The target is a PPM-type phosphatase domain-containing protein from Eubacteriales, and the sequence used here may represent just one domain of it. The site is built largely from loops, with contributions from helices and strands, and it mixes nonpolar side chains with polar and charged ones.

Target sequence: MLSAFRTDVGKVRANNQDAPIVSEKLRLYGVADGMGGHKGGEVASTSARDDLLRELEGKTPSVAALSGAIEEVNRQIYHQQEHDDALTGMGTTLSVLWMSDNFVYIGHVGDSRVYLLRDGEFRQMTLDHSLVEQLVREGVLTEEEAQNHPMRNIITRAIGTDESVEVDVAVEERRKGDLWLACSDGLHGLVDDRQMRDALRQYAPEKAADVLLKAALDAGGRDNVTLVIVHDGEEPA

The binder is an 81-residue minibinder with this starting sequence: HHIIVRKKQAKGLLETALKIYKRIEEVKEENPGDDDKEKFRKEITKIVKEYILEFHKKNGVDNYEEILESVIQLFPYKYLQ

Predicted structure:
Amino acid sequence: MLSAFRTDVGKVRANNQDAPIVSEKLRLYGVADGMGGHKGGEVASTSARDDLLRELEGKTPSVAALSGAIEEVNRQIYHQQEHDDALTGMGTTLSVLWMSDNFVYIGHVGDSRVYLLRDGEFRQMTLDHSLVEQLVREGVLTEEEAQNHPMRNIITRAIGTDESVEVDVAVEERRKGDLWLACSDGLHGLVDDRQMRDALRQYAPEKAADVLLKAALDAGGRDNVTLVIVHDGEEPA
Amino acid sequence: HHIIVRKKQAKGLLETALKIYKRIEEVKEENPGDDDKEKFRKEITKIVKEYILEFHKKNGVDNYEEILESVIQLFPYKYLQ
């Protein structure tokens, strides 16, 4: 298993409210994209990362364990923002992959994303919890209209904003040679699927992470950019 | 930069957005061949403001002004391109 990550404030924002999640011990990888004024976004994203690591320690990967842990993380951050006026309204997305010996468990709330590159096919493994995604499902918008839509930043689920949250959990088999990408919308909102696929196919994870970050910055860097790449195979020479 | 809609309000906001789209399609059908984009933009803005304000009055939406601004900007992309 080989991983790489990048996180960058971008060219426009004053602060980086994203948090990369990388635990080789737990085989847990992902991103949290924090939101909220003052320092609420940073608190929410880093608390979600740290609380998730704590909740999963010593547990065997499963759907129930992952969903239960994310639900508990949500409850802890909700209570924190309810009892501190400086943190009112804070929240975060959370998109993670948690690996057992034979399976990958994907936990997801919000509009960060997990992608899989397998056998030359690059697929989005998560569904955005966003208003535009729901409008696509209702037949009001096409997928193309949703991608560049000004309402694309309105999310319908986040960690910490309500007492309970509905968590998406998916299971995928593990295969040697798999390339996983978890990223915030600062990457996937500026860099298209073909560019992401090509970088992952052409470069080892550390170089691919550099290439993708540069692509997001060159496309304007309008938001915080965070990405985590996991190669499920032998380490490069 | 995200705008969060709380879970208890998300269904109502989706329903309101669908009503807005339906109303705008009706206005287009009532005015076929009208190509005054600024007049149409003003009509869309009025429709959006009325529906979102009614949603806010009923539900007390946090960050109402940010949601309203985002929804008003929707329609240059779909109807005025």
């Amino acid at each position: 298993m080989l991983s790489a990550f990048r996180t960058d404030v971008g060219k426009v924002r004053a602060n980086n409210q994203d948090a990369p999640i990388v635990s080789e011990k737990l085989r847990l990888y992902g991103v949290a994209d924090g939101m909220g004024g003052h320092k609420g976004g940073e608190v929410a994203s880093t608390s979600a990362r740290d609380d998730l690591l704590r909740e999963l320690e010593g547990k065997t990967p499963s759907v129930a364990a992952l969903s239960g842990a994310i639900e508990e993380v949500n409850r802890q951050i909700y209570h924190q923002q309810e009892h501190d006026d400086a943190l009112t309204g804070m929240g975060t997305t959370l998109s993670v992959l948690w690996m057992s010996d034979n399976f990958v468990y994907i936990g997801h709330v919000g509009d960060s994303r997990v992608y899989l590159l397998r056998d030359g096919e690059f697929r989005q493994m998560t569904l955005d919890h966003s208003l535009v995604e729901q409008l696509v499902r209702e037949g009001v918008l096409t997928e193309e209209e949703a991608q560049n839509h000004p309402m694309r930043n309105i999310i319908t689920r986040a960690i910490g904003t309500d007492e309970s949250v509905e968590v998406d959990v998916a299971v995928e088999e593990r295969r040697k040679g798999d390339l996983w990408l978890a990223c915030s919308d600062g990457l996937h909102g500026l860099v298209d699927d073909r560019q992401m696929r090509d970088a992952l196919r052409q470069y080892a994870p550390e170089k691919a992470a550099d290439v993708l970050l540069k692509a997001a910055l060159d496309a304007g860097g309008r938001d915080n950019v965070t990405l985590v790449i996991v190669h499920d195979g032998e380490e490069p020479a | 930069h995200h705008i969060i809609v709380r879970k208890k309000q998300a269904k109502g906001l989706l329903e309101t957005a669908l009503k807005i789209y339906k109303r705008i399609e009706e206005v287009k059908e009532e005015n076929p061949g009208d190509d005054d984009k600024e007049k149409f933009r003003k009509e869309i803005t009025k429709i959006v403001k009325e529906y979102i304000l009614e949603f806010h009055k009923k539900n007390g939406v946090d960050n109402y002004e940010e949601i309203l601004e985002s929804v008003i900007q929707l329609f240059p992309y779909k109807y005025l391109q």

None of these binders has been made or tested, so every structure and every effect on binding is a prediction. Each step makes replacements in the binder and is compared with the working design, the best one so far.

## Step 1: Ala10Asp

With Ala10Asp in helix 1, computed binding goes down. Neither version settles into a reliable position on the target, so the comparison is uncertain and no contact explains it. The starting sequence remains the working design.

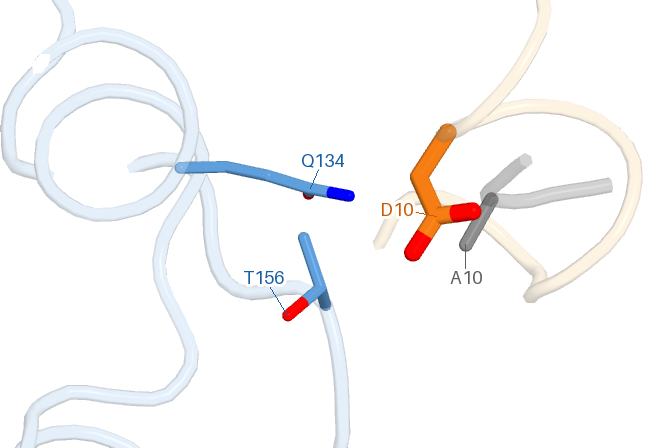
Ala10Asp near target Gln134 and Thr156, with the old side chain in gray, the new one in orange and target residues in blue. Only one of the repeated predictions is pictured each time, with dashes for its possible hydrogen bonds; some don't hold up in repeat predictions, and the text doesn't count them.

## Step 2: Arg6Asn and Leu18Lys

Computed binding goes up when Arg6Asn, in the N-terminal loop, is combined with Leu18Lys in helix 1. The binder now has a credible placement, in which Lys18 lies against target Glu138 and forms a salt bridge with it. Asn6 makes no lasting contact. Pairing opposite charges is a plausible source of the gain, although the replacements are not tested separately. Both enter the working design.

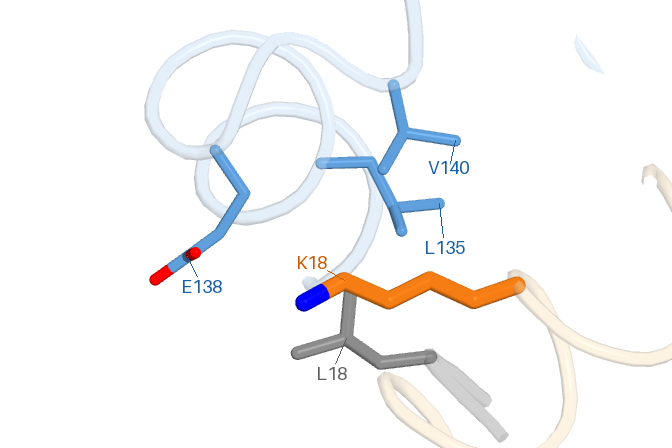
Leu18Lys with target Leu135, Glu138 and Val140.

## Step 3: Ala10Thr and Phe75Val

Ala10Thr and Phe75Val together leave computed binding about level. Thr10 rests against target Thr156, as alanine does. In helix 3, Phe75 reaches target Pro150, but the shorter valine loses touch with the target. Either that contact matters little at this stage or the replacements offset each other. Neither is kept.

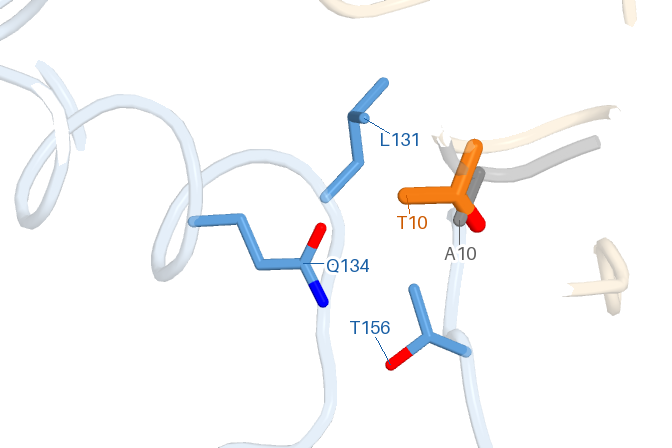
Ala10Thr with target Leu131, Gln134 and Thr156.

## Step 4: Ile3Tyr and Lys78Arg

After Ile3Tyr and Lys78Arg, computed binding hardly moves. Residue 3, in the N-terminal loop, keeps its backbone hydrogen bonds to target Asn153 and Ile155, while its packing shifts from Ile154 to Asn153. In helix 3, Lys78 lies against target Glu145, whereas arginine hydrogen-bonds to the backbone of Asn148 and leans on Asn148, His149 and Pro150. These look like even trades, and the working design stands.

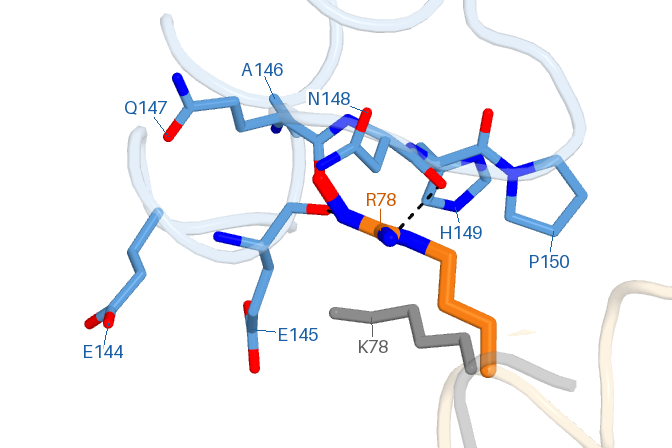
Lys78Arg beside the target stretch from Glu144 to Pro150.

## Step 5: Leu14Val and Tyr21Trp

The helix 1 pair Leu14Val and Tyr21Trp makes little difference to computed binding. Val14 retains target Gln134, Leu135 and Glu138 but no longer reaches Leu131. Trp21 keeps target Val140 while giving up Leu141 and the tyrosine's hydrogen bond to His149. This face seems to tolerate some reshaping if its side chains stay largely nonpolar. Neither replacement is adopted.

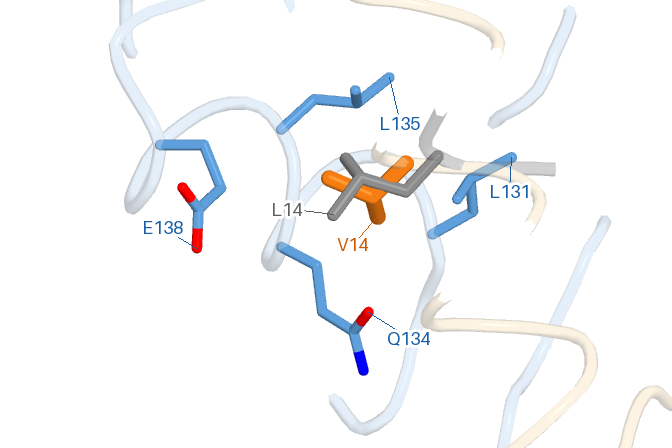
Leu14Val with target Leu131, Gln134, Leu135 and Glu138.

## Step 6: Leu74Gly

Leu74Gly, in helix 3, sends computed binding sharply up. Leucine sits against target Pro150, while glycine only grazes His149, Pro150 and Met151. The gains appear in its binder neighbors: Ser70 hydrogen-bonds to target Asn153, and Tyr77 settles against His149 and Pro150.

Glycine usually destabilizes a helix, but here removing a side chain probably lets the helix seat better against the target loop. Gly74 joins the working design.

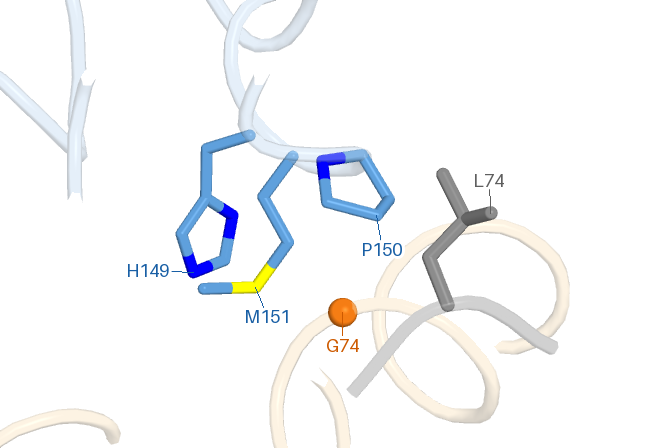
Leu74Gly with target His149, Pro150 and Met151, the old binder overlaid on the new pose.

## Step 7: Ile3Val and Tyr77Trp

Computed binding goes down steeply with Ile3Val and Tyr77Trp. Val3 preserves the backbone hydrogen bonds and the contact with target Ile154, but Trp77 fails to hold His149 and Pro150. Helix 3 also loses the links from Ser70 to target Asn153, Phe75 to Met151, and Lys78 to the Val140 backbone. This step alone cannot apportion the loss, and both replacements are dropped.

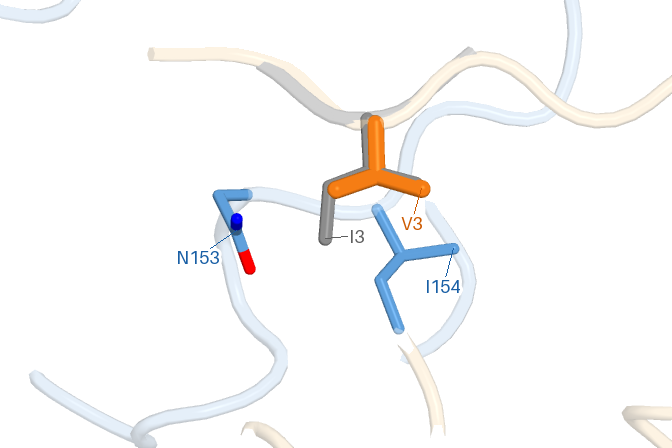
Ile3Val with target Asn153 and Ile154.

## Step 8: Tyr77Trp

With Tyr77Trp alone, computed binding again goes far down. The ring leaves target His149 and Pro150, and binder Phe75 and Lys78 lose contacts too. New contacts from binder Val5 and Leu13 to target Ile154 do not compensate. This replacement is enough for a large loss, perhaps because the bulkier indole cannot sit where tyrosine does. Tyr77 stays.

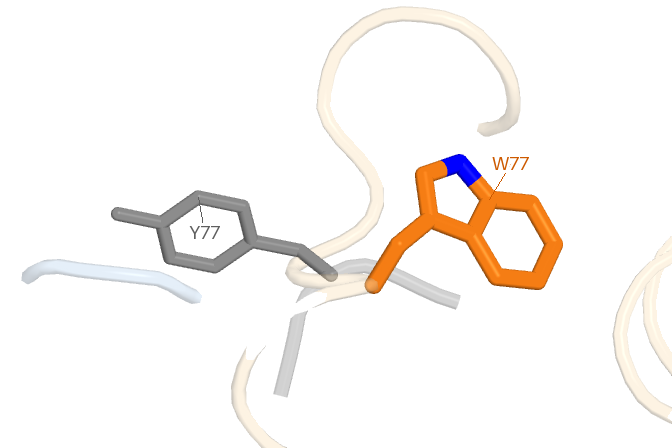
Tyr77Trp, the old binder overlaid on the new pose, with no target residue near enough to be drawn.

## Step 9: His1Ile and Phe75Lys

Combining His1Ile with Phe75Lys brings computed binding down by a wide margin. Residue 1 keeps a backbone hydrogen bond to target Asn153 but loses the one to Asp223. Lys75 abandons target Met151, a nonpolar partner better suited to phenylalanine, and binder Ser70 and Tyr77 lose their holds. Either replacement could be responsible, and neither is retained.

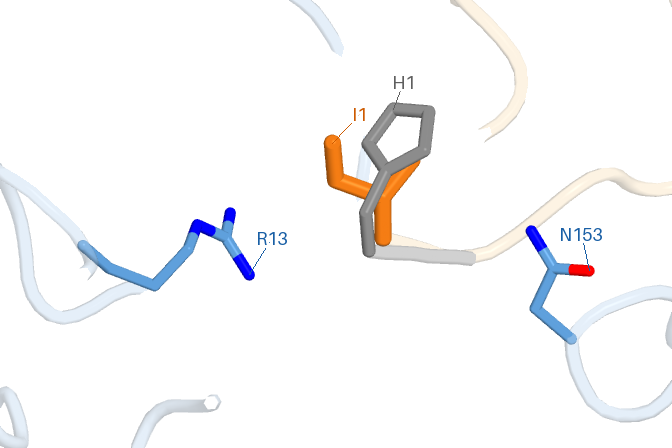
His1Ile with target Arg13 and Asn153.

## Step 10: Ile3Gln and Tyr77Ser

Ile3Gln with Tyr77Ser gives a large drop in computed binding. Gln3 maintains the isoleucine's contacts, but Ser77 appears too short to reach target His149 and Pro150. The hydrogen bonds from binder Ser70 and Lys78 also disappear. Losing the ring is a likely cause, though a polar residue beside target Ile154 may contribute. The working design is unchanged.

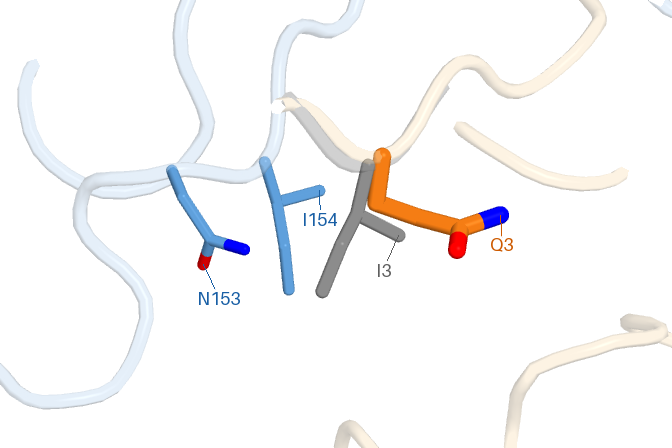
Ile3Gln with target Asn153 and Ile154.

## Step 11: Ser70His and Tyr77Ala

When helix 3 receives Ser70His and Tyr77Ala, computed binding goes down heavily. His70 touches target Asn153 without the serine's hydrogen bond, and Ala77 lets go of His149 and Pro150. Their effects cannot be separated, but larger and smaller substitutes for Tyr77 have now lost the same contacts, which suggests a specific fit. Both replacements are discarded.

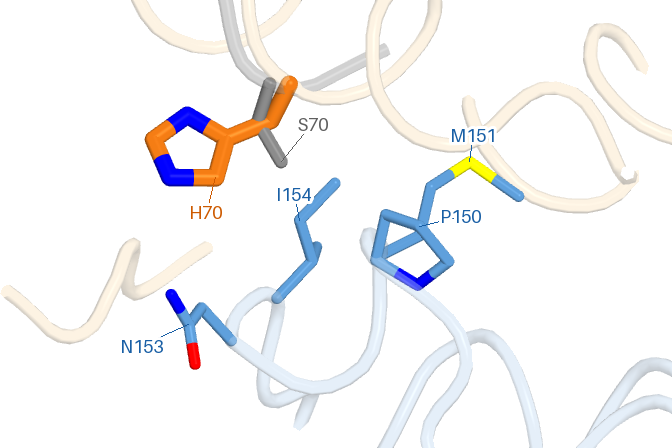
Ser70His with target Pro150, Met151, Asn153 and Ile154.

## Step 12: Ile3Leu and Lys7Ala

Computed binding goes far down with Ile3Leu and Lys7Ala. Beforehand, Ile3 pairs with the target backbone and touches Ile154, while Lys7, in helix 1, just brushes target Asp162. Afterward the binder has no dependable placement, so contacts cannot identify the cause. The pair is set aside.

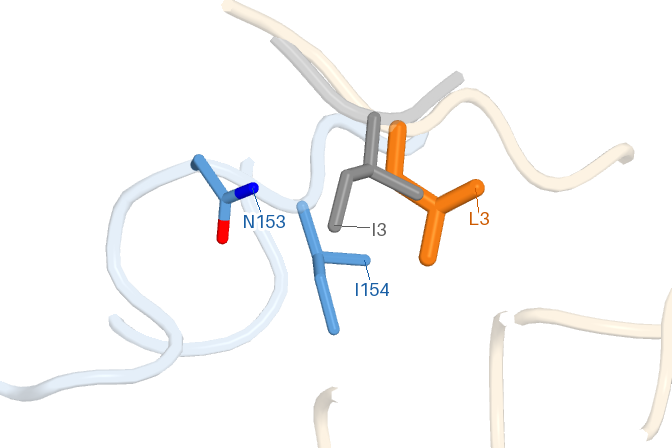
Ile3Leu with target Asn153 and Ile154.

## Step 13: Val5Lys

Val5Lys, in the N-terminal loop, drives computed binding strongly down. Valine forms a backbone hydrogen bond with target Ile155 and rests on Thr156, but with lysine the complex becomes uncertain. A long, charged side chain may suit this spot poorly compared with a compact, beta-branched one that favors an extended backbone. Val5 remains.

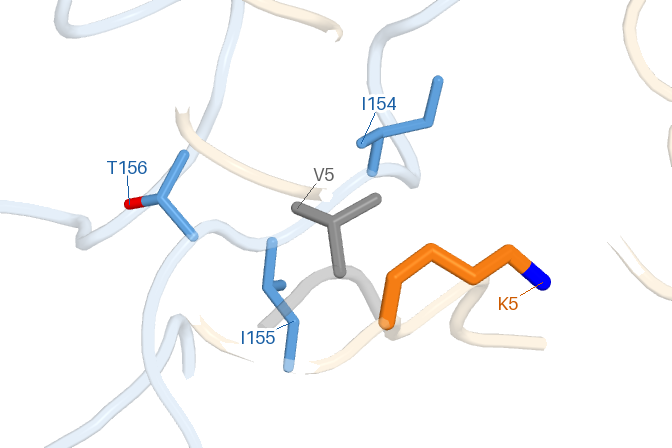
Val5Lys with target Ile154, Ile155 and Thr156.

## Step 14: Ile4Met and Glu43Gln

With Ile4Met and Glu43Gln, computed binding goes up. Met4, in the N-terminal loop, keeps the isoleucine's contacts with target Met35, Ile155, Ala158 and Thr161 and also reaches Gly91. Binder Lys7 gains hydrogen bonds to target Asp162 and Ser164, while Val5 gives up Ile155 and Thr156.

Residue 43, in helix 2, has no persistent target contact in either form. The longer, flexible methionine may fill its pocket better, though an indirect effect of removing the charge at 43 is possible. Both are carried forward.

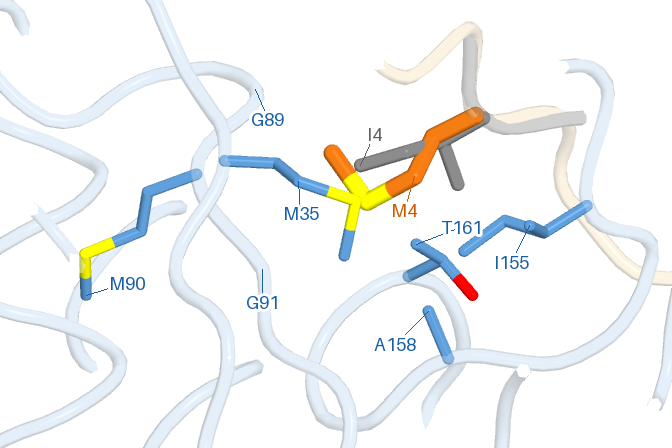
Ile4Met among target Met35, Gly89, Met90, Gly91, Ile155, Ala158 and Thr161.

## Step 15: Gly74Leu

Gly74Leu takes computed binding sharply down. Leucine regains target Pro150, but binder Tyr77 loses His149 and Pro150, and Lys18 loses its packing against Glu138. This reversal of step 6 supports the inference that bulk at position 74 obstructs a better overall fit. The working design keeps glycine.

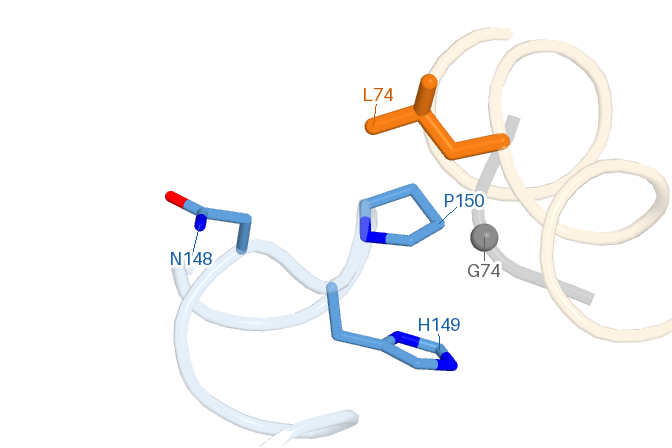
Gly74Leu with target Asn148, His149 and Pro150, the old binder overlaid on the new pose.

## Step 16: Lys7Gln

Computed binding goes down substantially with Lys7Gln. The backbone hydrogen bond to target Asp162 survives, but the bond to Ser164 does not. Binder His2 also loses target Asp33, and Ser70 loses Asn153. Lysine's reach and positive charge probably suit this acidic neighborhood better than a neutral amide, so Lys7 is retained.

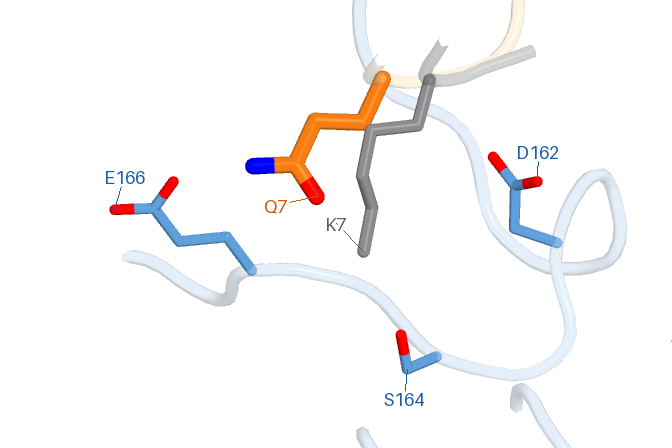
Lys7Gln with target Asp162, Ser164 and Glu166.

## Step 17: Ile3Val

Ile3Val on its own pushes computed binding far down. Valine keeps the backbone hydrogen bonds and the contact with target Ile154, but loses the packing against Asn153 that isoleucine has in this design. Farther away, binder Tyr77 leaves target His149 and Pro150, and Lys18 no longer rests on Glu138. Removing one carbon may shift the whole binder, though the local contacts hardly explain so large a loss. Ile3 stays.

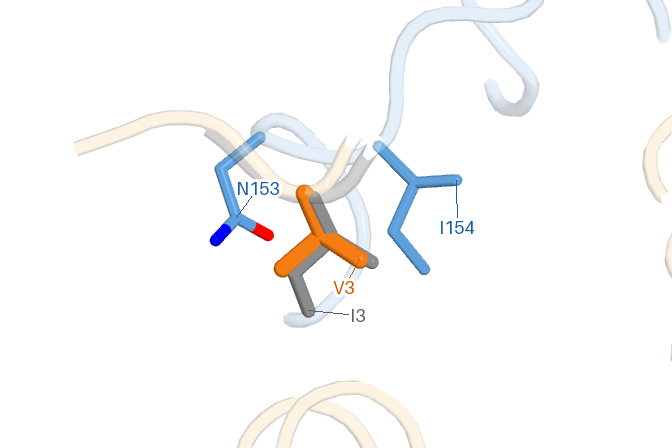
Ile3Val beside target Asn153 and Ile154.

## Step 18: Ile67Leu

Ile67Leu, in helix 3, makes computed binding go up. Isoleucine has no consistent target contact here, whereas leucine meets target Ile154. The two are isomers, so moving the branch outward probably brings nonpolar surface within reach of the target. Leu67 enters the working design.

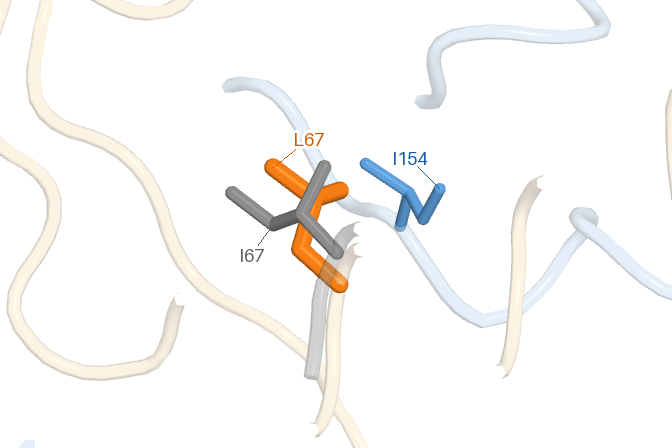
Ile67Leu with target Ile154.

## What the target wants

The best design overall carries Ile4Met, Arg6Asn, Leu18Lys, Glu43Gln, Ile67Leu and Leu74Gly. Its computed binding is far above that of the start, and its interface is modelled with confidence.

Final sequence: HHIMVNKKQAKGLLETAKKIYKRIEEVKEENPGDDDKEKFRKQITKIVKEYILEFHKKNGVDNYEELLESVIQGFPYKYLQ

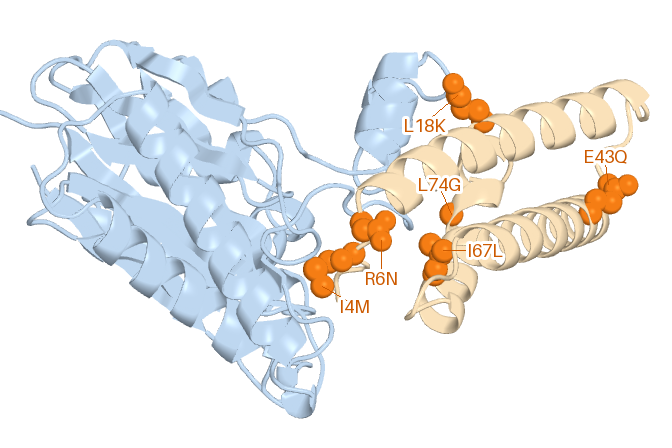
The final complex, with the target in pale blue, the binder in pale orange and side chains that differ from the start as orange spheres.

At the binder's N-terminus, the predictions favor backbone pairing with target Asn153 and Ile155, with Ile3 against Ile154 and Met4 in the pocket around Met35. His2 hydrogen-bonds to target Asp111 and Asp185, although it is never varied.

Along helix 1, they favor lysines at 7 and 18, facing target Asp162 and Glu138. Largely nonpolar side chains at 13, 14, 17 and 21 cover target Leu131, Leu135, Val140 and Leu141.

In helix 3, they favor leucine at 67 against target Ile154 and glycine at 74, which appears to let Tyr77 meet His149 and Pro150. Ser70 supplies a hydrogen bond to target Asn153, and Phe75 lies against Met151.

The clearest changes to avoid, each predicted to be costly on its own, are valine at 3, lysine at 5, glutamine at 7, leucine at 74 and tryptophan at 77.